# Reading a minibinder's interface with an addiction module antitoxin

The starting design is an 86-residue helical minibinder that lays its first and second helices against a helical surface of the target, an addiction module antitoxin. The target sequence shown may be a single domain of that protein. Every structure and every effect on binding described here comes from computation, with no experiment behind it.

Target sequence: MTSIYWTPEATQDRDDIYNWIDADNPSAAADLDELIEQKAAALAPHPALGRPGRVAGTRELVVHRNYVLVYDVAGDAVRILRVLHARRQWPAITATRDPPERSDD

Starting design: NNLTDEQLEEILRVLARRLRQAAEIGPEAFGRVVQVAKNNFARMSIDELERAIALAGRMAKETGSEHYELLERELKRALERAKAAQ

The predicted pose of the binder on its target:
Amino acid sequence: MTSIYWTPEATQDRDDIYNWIDADNPSAAADLDELIEQKAAALAPHPALGRPGRVAGTRELVVHRNYVLVYDVAGDAVRILRVLHARRQWPAITATRDPPERSDD
Amino acid sequence: NNLTDEQLEEILRVLARRLRQAAEIGPEAFGRVVQVAKNNFARMSIDELERAIALAGRMAKETGSEHYELLERELKRALERAKAAQ
Repeated sequence: MTSIYWTPEATQDRDDIYNWIDADNPSAAADLDELIEQKAAALAPHPALGRPGRVAGTRELVVHRNYVLVYDVAGDAVRILRVLHARRQWPAITATRDPPERSDD
Repeated sequence: NNLTDEQLEEILRVLARRLRQAAEIGPEAFGRVVQVAKNNFARMSIDELERAIALAGRMAKETGSEHYELLERELKRALERAKAAQ
């Protein structure tokens, strides 16, 4: 049986996303967290659903247009390592209210 | 601008699940989720808070869940604050 394990870092990512969206749209924050839970649960029967991740040994599953789950497969467990959001967020779900600063380094 | 009973129920269900998951991680994780809930409730209107209290109380009775009991207590505290600010 494949089980889903959430790292402390991924759990904090979920809390941060919730707080960010909740400031403007509490219903949208709850909707997204439910979708995150559902997409993660789908990895149990289908650990290969995501694409090879940007970090070697990881995979990435798109949850929503602006969110991905970063995970790996360790034995019979799927470990959710991070929940990342992209720049240029949707008005309803992703919440950088100011444009992200560009790195000039 | 006014959350429906269905939306309030979903919010409570999601928060209770997050509390349960965080309790398995540790007290710092749990405290973060409690703060998430408090932030949410602080933005609710008095009408929303009253309806959410009734919903959380019923969900606590039906499930026996200490997490719904905690949410009901935090909702009551938020209601007291909202009435005091009138």

On binder helix 1, Q7 hydrogen bonds to target S27, and E10 rests on target A30, close to target D31. Binder I11, V14 and L15 supply nonpolar contacts, with target P26, target A30 and D33, and target Y18, respectively. Binder R17 forms salt bridges with target D33, E34 and E37, and binder R18 with target D15 and D33. Farther along, binder Q21 hydrogen bonds to target E37, and binder I25 touches target T11.

On binder helix 2, R32 pairs with target D15, and V36 sits against target D15 and Y18. Binder N39 and N40 hydrogen bond to target N19 and D22, respectively, and binder R43 also reaches target D22.

Each candidate makes one edit to the binder and is compared with the current lead, which at first is the starting design.

## Helix 3 and the region around target D22 and S27

Q: What does G57A, in binder helix 3, do?

A: Predicted affinity is essentially unchanged. Neither the glycine nor the alanine keeps a steady contact with the target. Alanine generally suits a helix better than glycine does, but no benefit shows at this interface, and the edit is not kept.

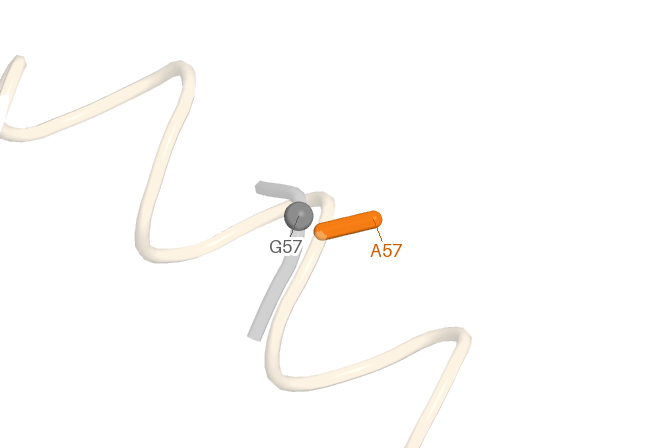
Close-up of G57A, with the old side chain gray and the new one orange; target residues are blue in these views, but none is near enough to be drawn here. Only one of the repeated predictions is pictured each time, with dashes for its possible hydrogen bonds; only those that persist from model to model count as bonds in the text.

Q: How does R43Y, in helix 2, fare?

A: It is predicted to impair binding severely. Binder R43 forms a salt bridge with target D22 and lies against target A23. Tyrosine replaces that flexible, charged chain with a rigid, neutral ring. The candidate has no reliable modelled placement, so the contacts cannot show which difference matters.

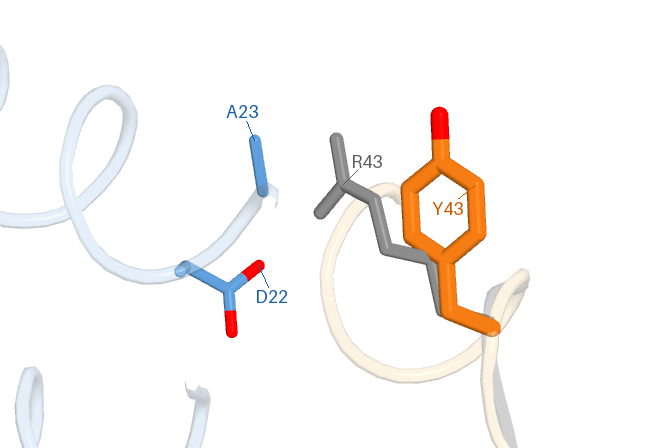
R43Y laid onto the earlier design's pose, with target D22 and A23.

Q: What follows from N40L, also in helix 2?

A: Predicted affinity falls. Binder N40 hydrogen bonds to target D22, whereas leucine only rests against D22 and nearby P26. Binder R18 and R43 rearrange their contacts, and binder N39 loses its hydrogen bond to target N19. Leucine is close to asparagine in size, so the likely cost is placing a nonpolar group beside a carboxylate that had a polar partner.

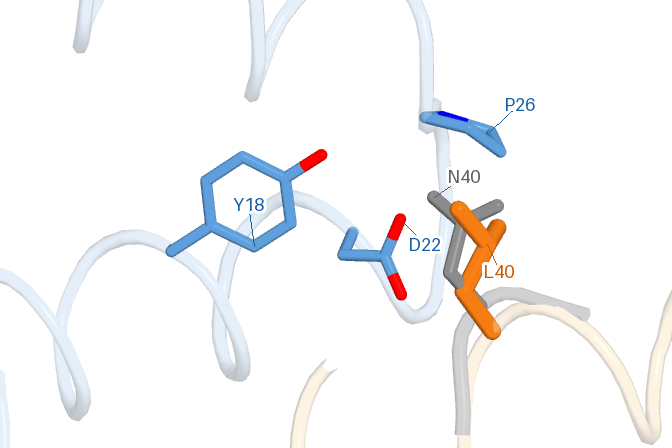
N40L shown with target Y18, D22 and P26.

Q: What happens with Q7L, near the start of helix 1?

A: This edit is expected to hurt a great deal. Binder Q7 touches target S27 and hydrogen bonds to it, while the leucine candidate cannot be positioned with confidence. Leucine has no side-chain donor or acceptor, which suggests that the polar contact helps locate this end of the helix.

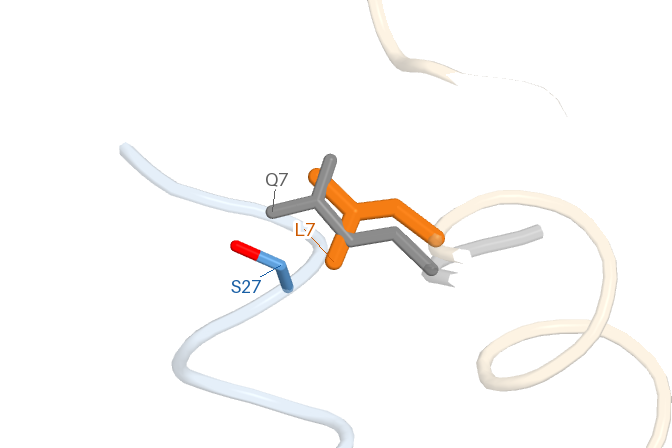
Q7L shown with target S27.

Q: Back in helix 2, what is the effect of N40Y?

A: Predicted affinity falls sharply. The amide that binder N40 offers target D22 is gone, and no dependable binding arrangement emerges. Tyrosine can hydrogen bond, but its hydroxyl sits much farther from the backbone. Together with N40L, this suggests a need for a short polar side chain.

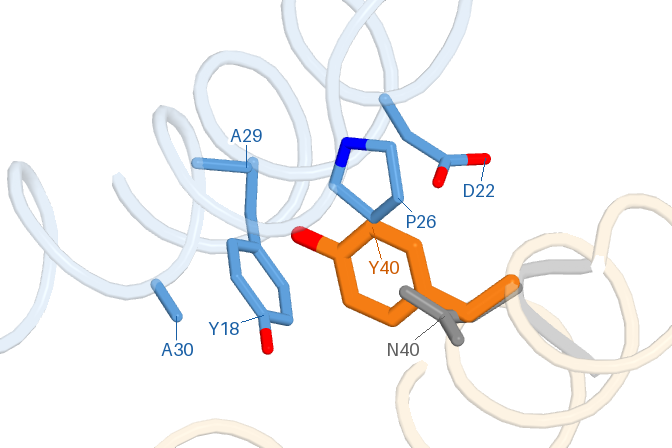
N40Y among target Y18, D22, P26, A29 and A30.

Q: And the neighboring edit, N39S?

A: A large drop in affinity is predicted. Binder N39 hydrogen bonds to target N19, but serine only grazes target N19 and D22. It is probably too short to make the same bond, although that loss alone does not readily explain so large a drop. The starting design is still the current lead.

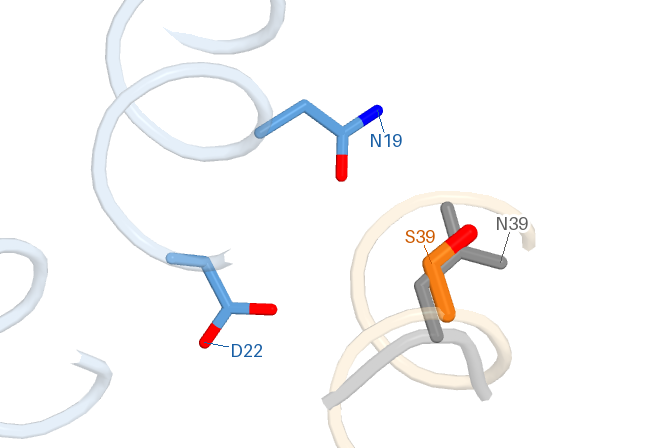
N39S shown with target N19 and D22.

## Helix 1 along target A30 to E37

Q: What does R17Y do?

A: It is predicted to impair binding greatly. Binder R17 pairs with target D33, E34 and E37, hydrogen bonds to the backbone of D33, and sits near the like charge of target R14. The tyrosine candidate's position on the target is uncertain. A broad ring may fit poorly among these side chains, but this candidate cannot separate the effects of shape and charge.

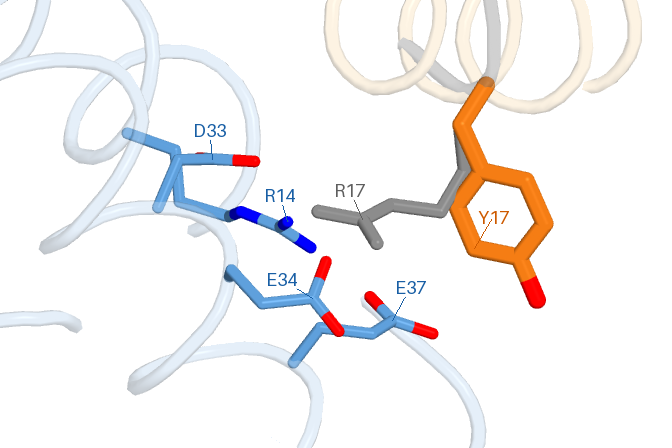
R17Y laid onto the earlier design's pose, with target R14, D33, E34 and E37.

Q: How does E10K fare?

A: Predicted affinity rises. Binder E10 rests on target A30 with its negative charge close to that of target D31. Lysine reverses the charge and forms salt bridges with target D31 and E34, so the gain plausibly comes from turning repulsion into attraction.

The surroundings adjust too. Target E34 gains binder R13 as a partner and loses binder R17, and a backbone hydrogen bond appears between binder N40 and target D22. E10K is carried forward, and this candidate becomes the current lead.

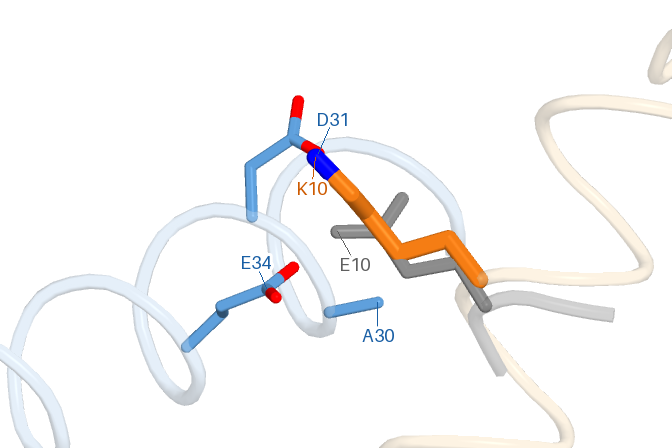
E10K shown with target A30, D31 and E34.

Q: What comes of R17K?

A: Predicted affinity holds about level. In the current lead, binder R17 pairs with target D33 and E37. Lysine keeps the salt bridge and packing with E37, gives up D33, and no longer sits close to target R14. The lost attraction and the relieved repulsion may offset each other. The edit is not adopted.

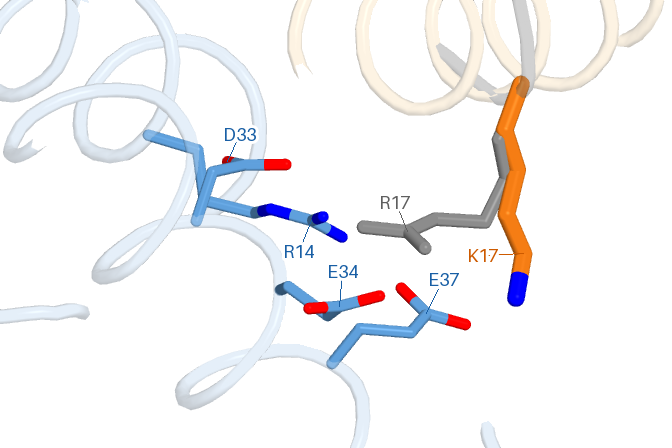
R17K shown with target R14, D33, E34 and E37.

Q: What is the effect of V14Y?

A: It is expected to hurt badly. Binder V14 nestles against target A30 and D33, and with tyrosine there the complex has no trustworthy predicted arrangement. A valine facing an alanine implies closely spaced helices, which probably leave too little room for an aromatic ring.

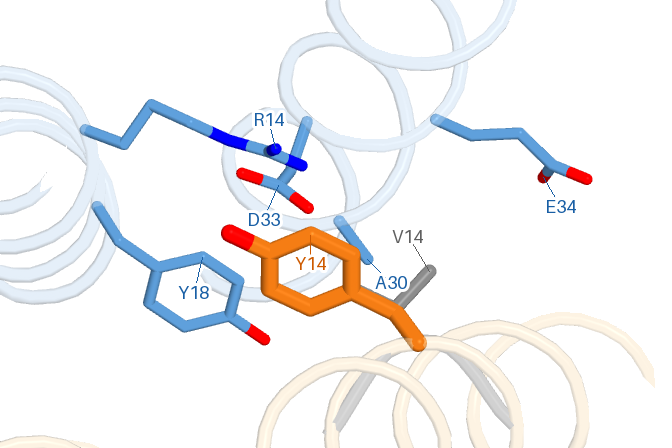
V14Y laid onto the earlier design's pose, with target R14, Y18, A30, D33 and E34.

## Helices 1 and 2 along target D15 to A23

Q: What happens with R43W, in helix 2?

A: Predicted affinity falls. Tryptophan still lies against target D22 and A23, as binder R43 does, but cannot form the salt bridge with D22. Its large, mostly nonpolar surface appears to be a poor trade beside this acidic residue.

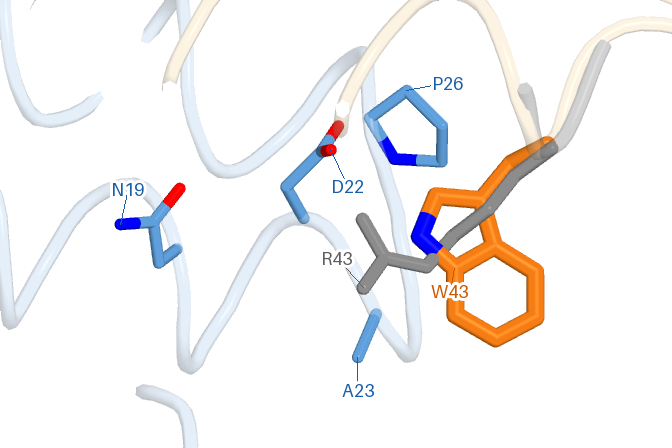
R43W shown with target N19, D22, A23 and P26.

Q: What does R18K, in helix 1, do?

A: It is predicted to impair binding by a wide margin. Binder R18 bridges target D15 and D33 while lying against target R14 and D33. Lysine retains the salt bridges, but its packing moves to target Y18. Elsewhere, binder R32 loses target Q12 and D15, and binder V36 also loses D15, while binder K10 gains contact with target A30.

Charge alone therefore seems insufficient. Arginine's flat, broad guanidinium group may hold this region in a geometry that lets helix 2 reach the target too.

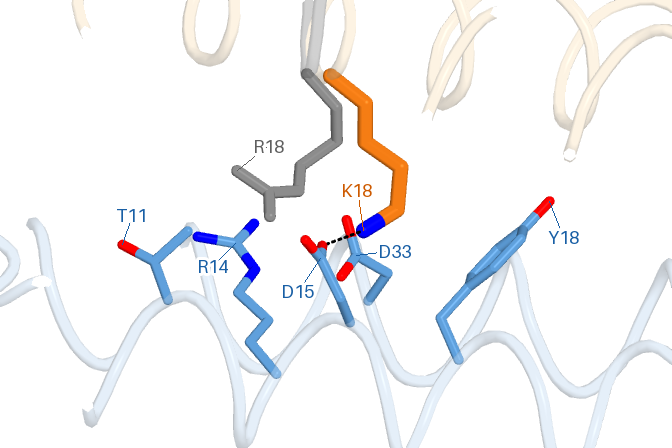
R18K among target T11, R14, D15, Y18 and D33.

Q: At the same position, how does R18Y fare?

A: Predicted affinity falls steeply. The binder loses the arginine that links target D15 and D33, and no convincing placement is found. Tyrosine is flat but uncharged, whereas lysine is charged but not flat, so the position may require both properties.

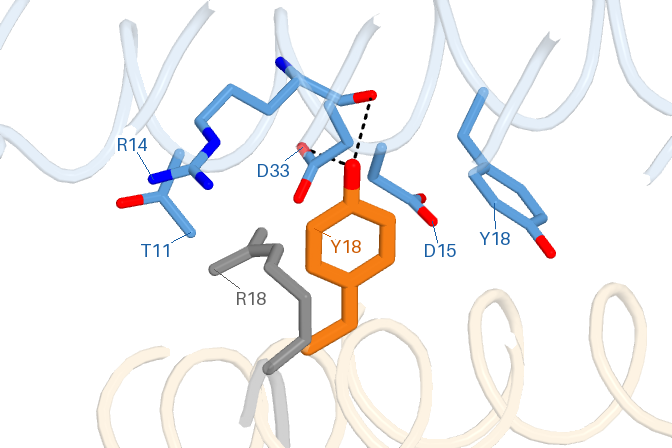
R18Y among target T11, R14, D15, Y18 and D33.

Q: What follows from V36Y, in helix 2?

A: The edit is expected to hurt. Binder V36 sits against target D15 and Y18. Tyrosine instead contacts target Y18 and N19 and hydrogen bonds to target N19 and D22.

Helix 1 shifts its contacts as well. Binder V14, R17 and R18 gain some packing, but binder I11 leaves target P26, binder L15 leaves target Y18, and binder K10 loses its salt bridge to target E34. The ring seems to make its new hydrogen bonds at the expense of the wider fit.

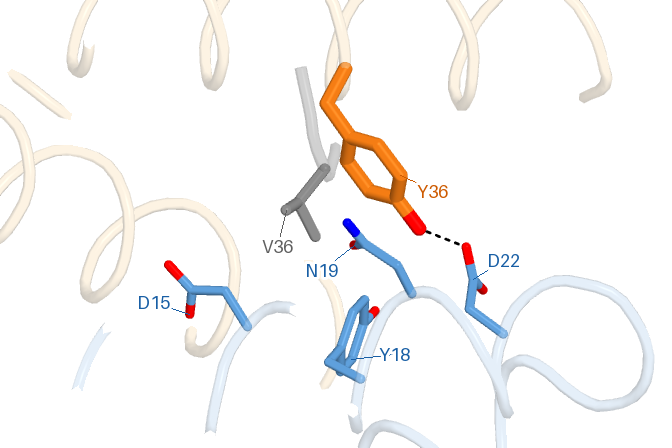
V36Y shown with target D15, Y18, N19 and D22.

Q: What is the effect of R43H?

A: Little or no change in binding is predicted. Histidine keeps contact with target D22 and A23 without arginine's salt bridge, so that bridge is apparently dispensable. A compact polar ring may suit the aspartate's surroundings better than the larger tyrosine or tryptophan does. The current lead keeps R43.

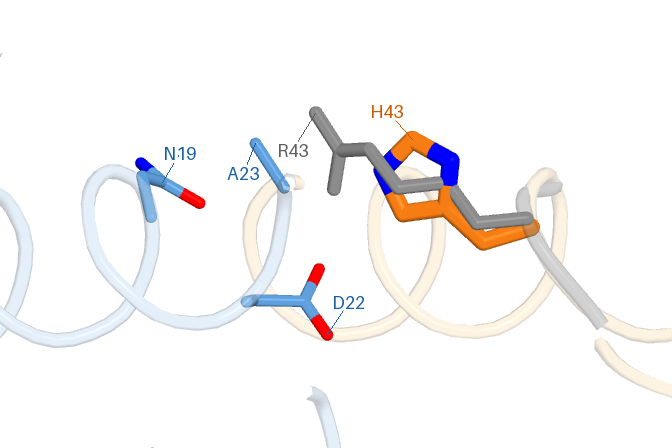
R43H shown with target N19, D22 and A23.

## The helix 1 arginines and the face of helix 2

Q: What does R17L do?

A: Predicted affinity stays much the same. Leucine gives up the salt bridges with target D33 and E37 but still rests against E37. The like-charge encounter with target R14 disappears, and binder Q21 gains a hydrogen bond to that residue.

With arginine, lysine and leucine all comparable, charge seems optional here, and tyrosine's earlier result more likely reflects its shape. The edit is not carried forward.

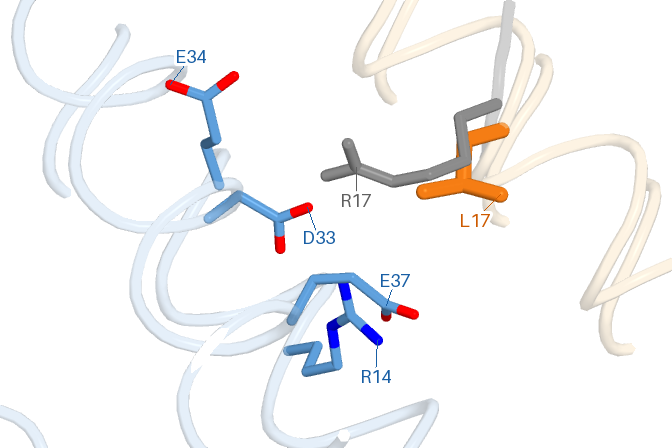
R17L shown with target R14, D33, E34 and E37.

Q: And one residue along, R18I?

A: A major loss of affinity is predicted. Isoleucine is short, branched and nonpolar, with no means of pairing with target D15 and D33 as binder R18 does, and the candidate's binding arrangement is unresolved. All the replacements tried here point to a need for arginine's combination of reach, shape and charge.

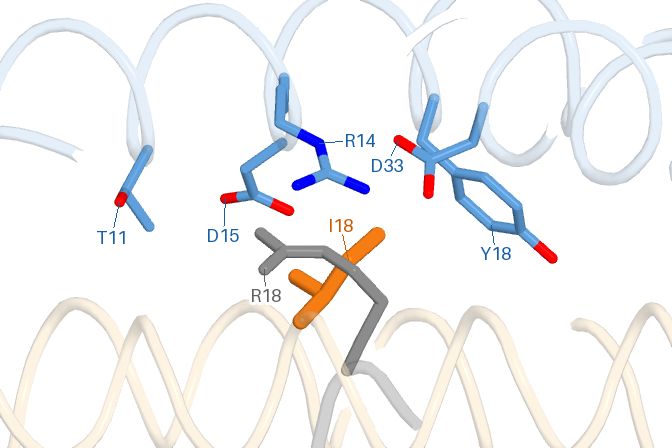
R18I among target T11, R14, D15, Y18 and D33.

Q: How does R43M, in helix 2, fare?

A: It is predicted to impair binding. Methionine preserves the contact with target D22 and A23, but the salt bridge goes, and binder N40 also loses a hydrogen bond to D22. Since histidine is tolerated, the likelier problem is a lack of polarity beside D22 rather than the missing charge itself.

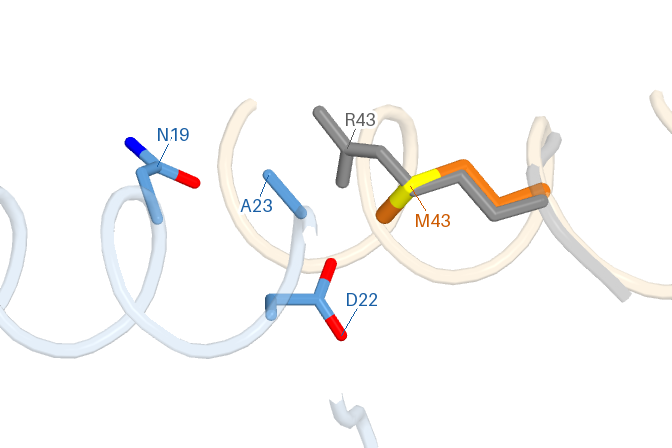
R43M shown with target N19, D22 and A23.

Q: What comes of V36I?

A: This edit is predicted to improve binding. Isoleucine keeps valine's contacts with target D15 and Y18 and extends to target N19, although the backbone hydrogen bond between binder N40 and target D22 is lost. One extra carbon probably fills spare room without the rearrangement seen with tyrosine. V36I is carried forward into the current lead.

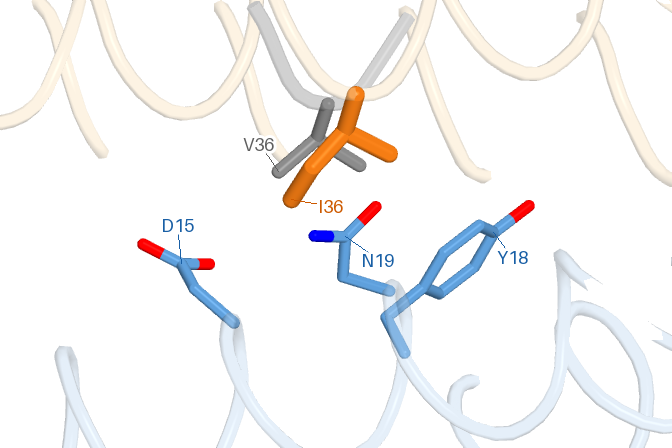
V36I shown with target D15, Y18 and N19.

## The whole interface

The best design overall carries E10K and V36I. Its predicted binding is far better than that of the starting design, and its interface is modelled with confidence.

Final design: NNLTDEQLEKILRVLARRLRQAAEIGPEAFGRVVQIAKNNFARMSIDELERAIALAGRMAKETGSEHYELLERELKRALERAKAAQ

In this model, binder K10 pairs with target D31, while target E34 is again paired with binder R17. Binder N39 no longer makes a steady contact with the target, so some of these polar interactions vary from model to model.

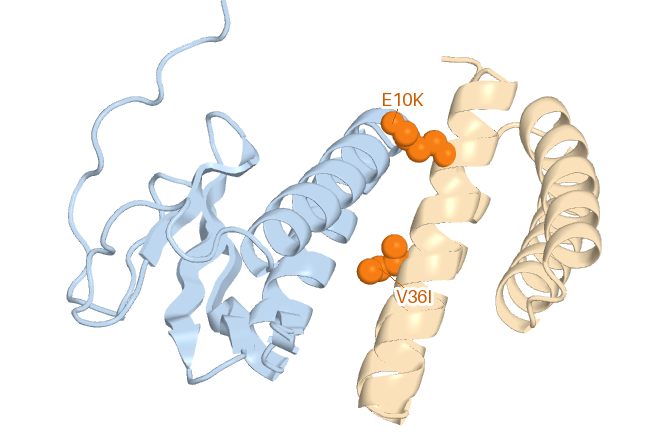
The whole final complex, with the target pale blue, the binder pale orange and the side chains that differ from the start as orange spheres.

## What this target wants from a binder

The predictions favor positive charge in specific places along this acidic surface. Binder position 18 needs arginine between target D15 and D33, where even lysine falls far short. Position 10 does better with lysine than glutamate opposite target D31. Position 17 is more forgiving and accepts arginine, lysine or leucine against target E37.

For packing, the predictions favor modest, branched side chains: valine at binder position 14 against target A30 and D33, and isoleucine at position 36 against target D15, Y18 and N19. Binder I11, L15, Q21, I25 and R32 also contact the target, but no candidate tests them.

The polar positions do best with glutamine at 7 for target S27, asparagine at 39 near target N19, asparagine at 40 for target D22, and arginine or histidine at 43 beside target D22 and A23.

The computed results argue against negative charge facing target D31, against nonpolar replacements at binder positions 7, 18, 40 and 43, and against shortening position 39 to serine. They also disfavor large aromatic rings: tyrosine is predicted to impair binding at positions 14, 17, 18, 36, 40 and 43, as is tryptophan at 43.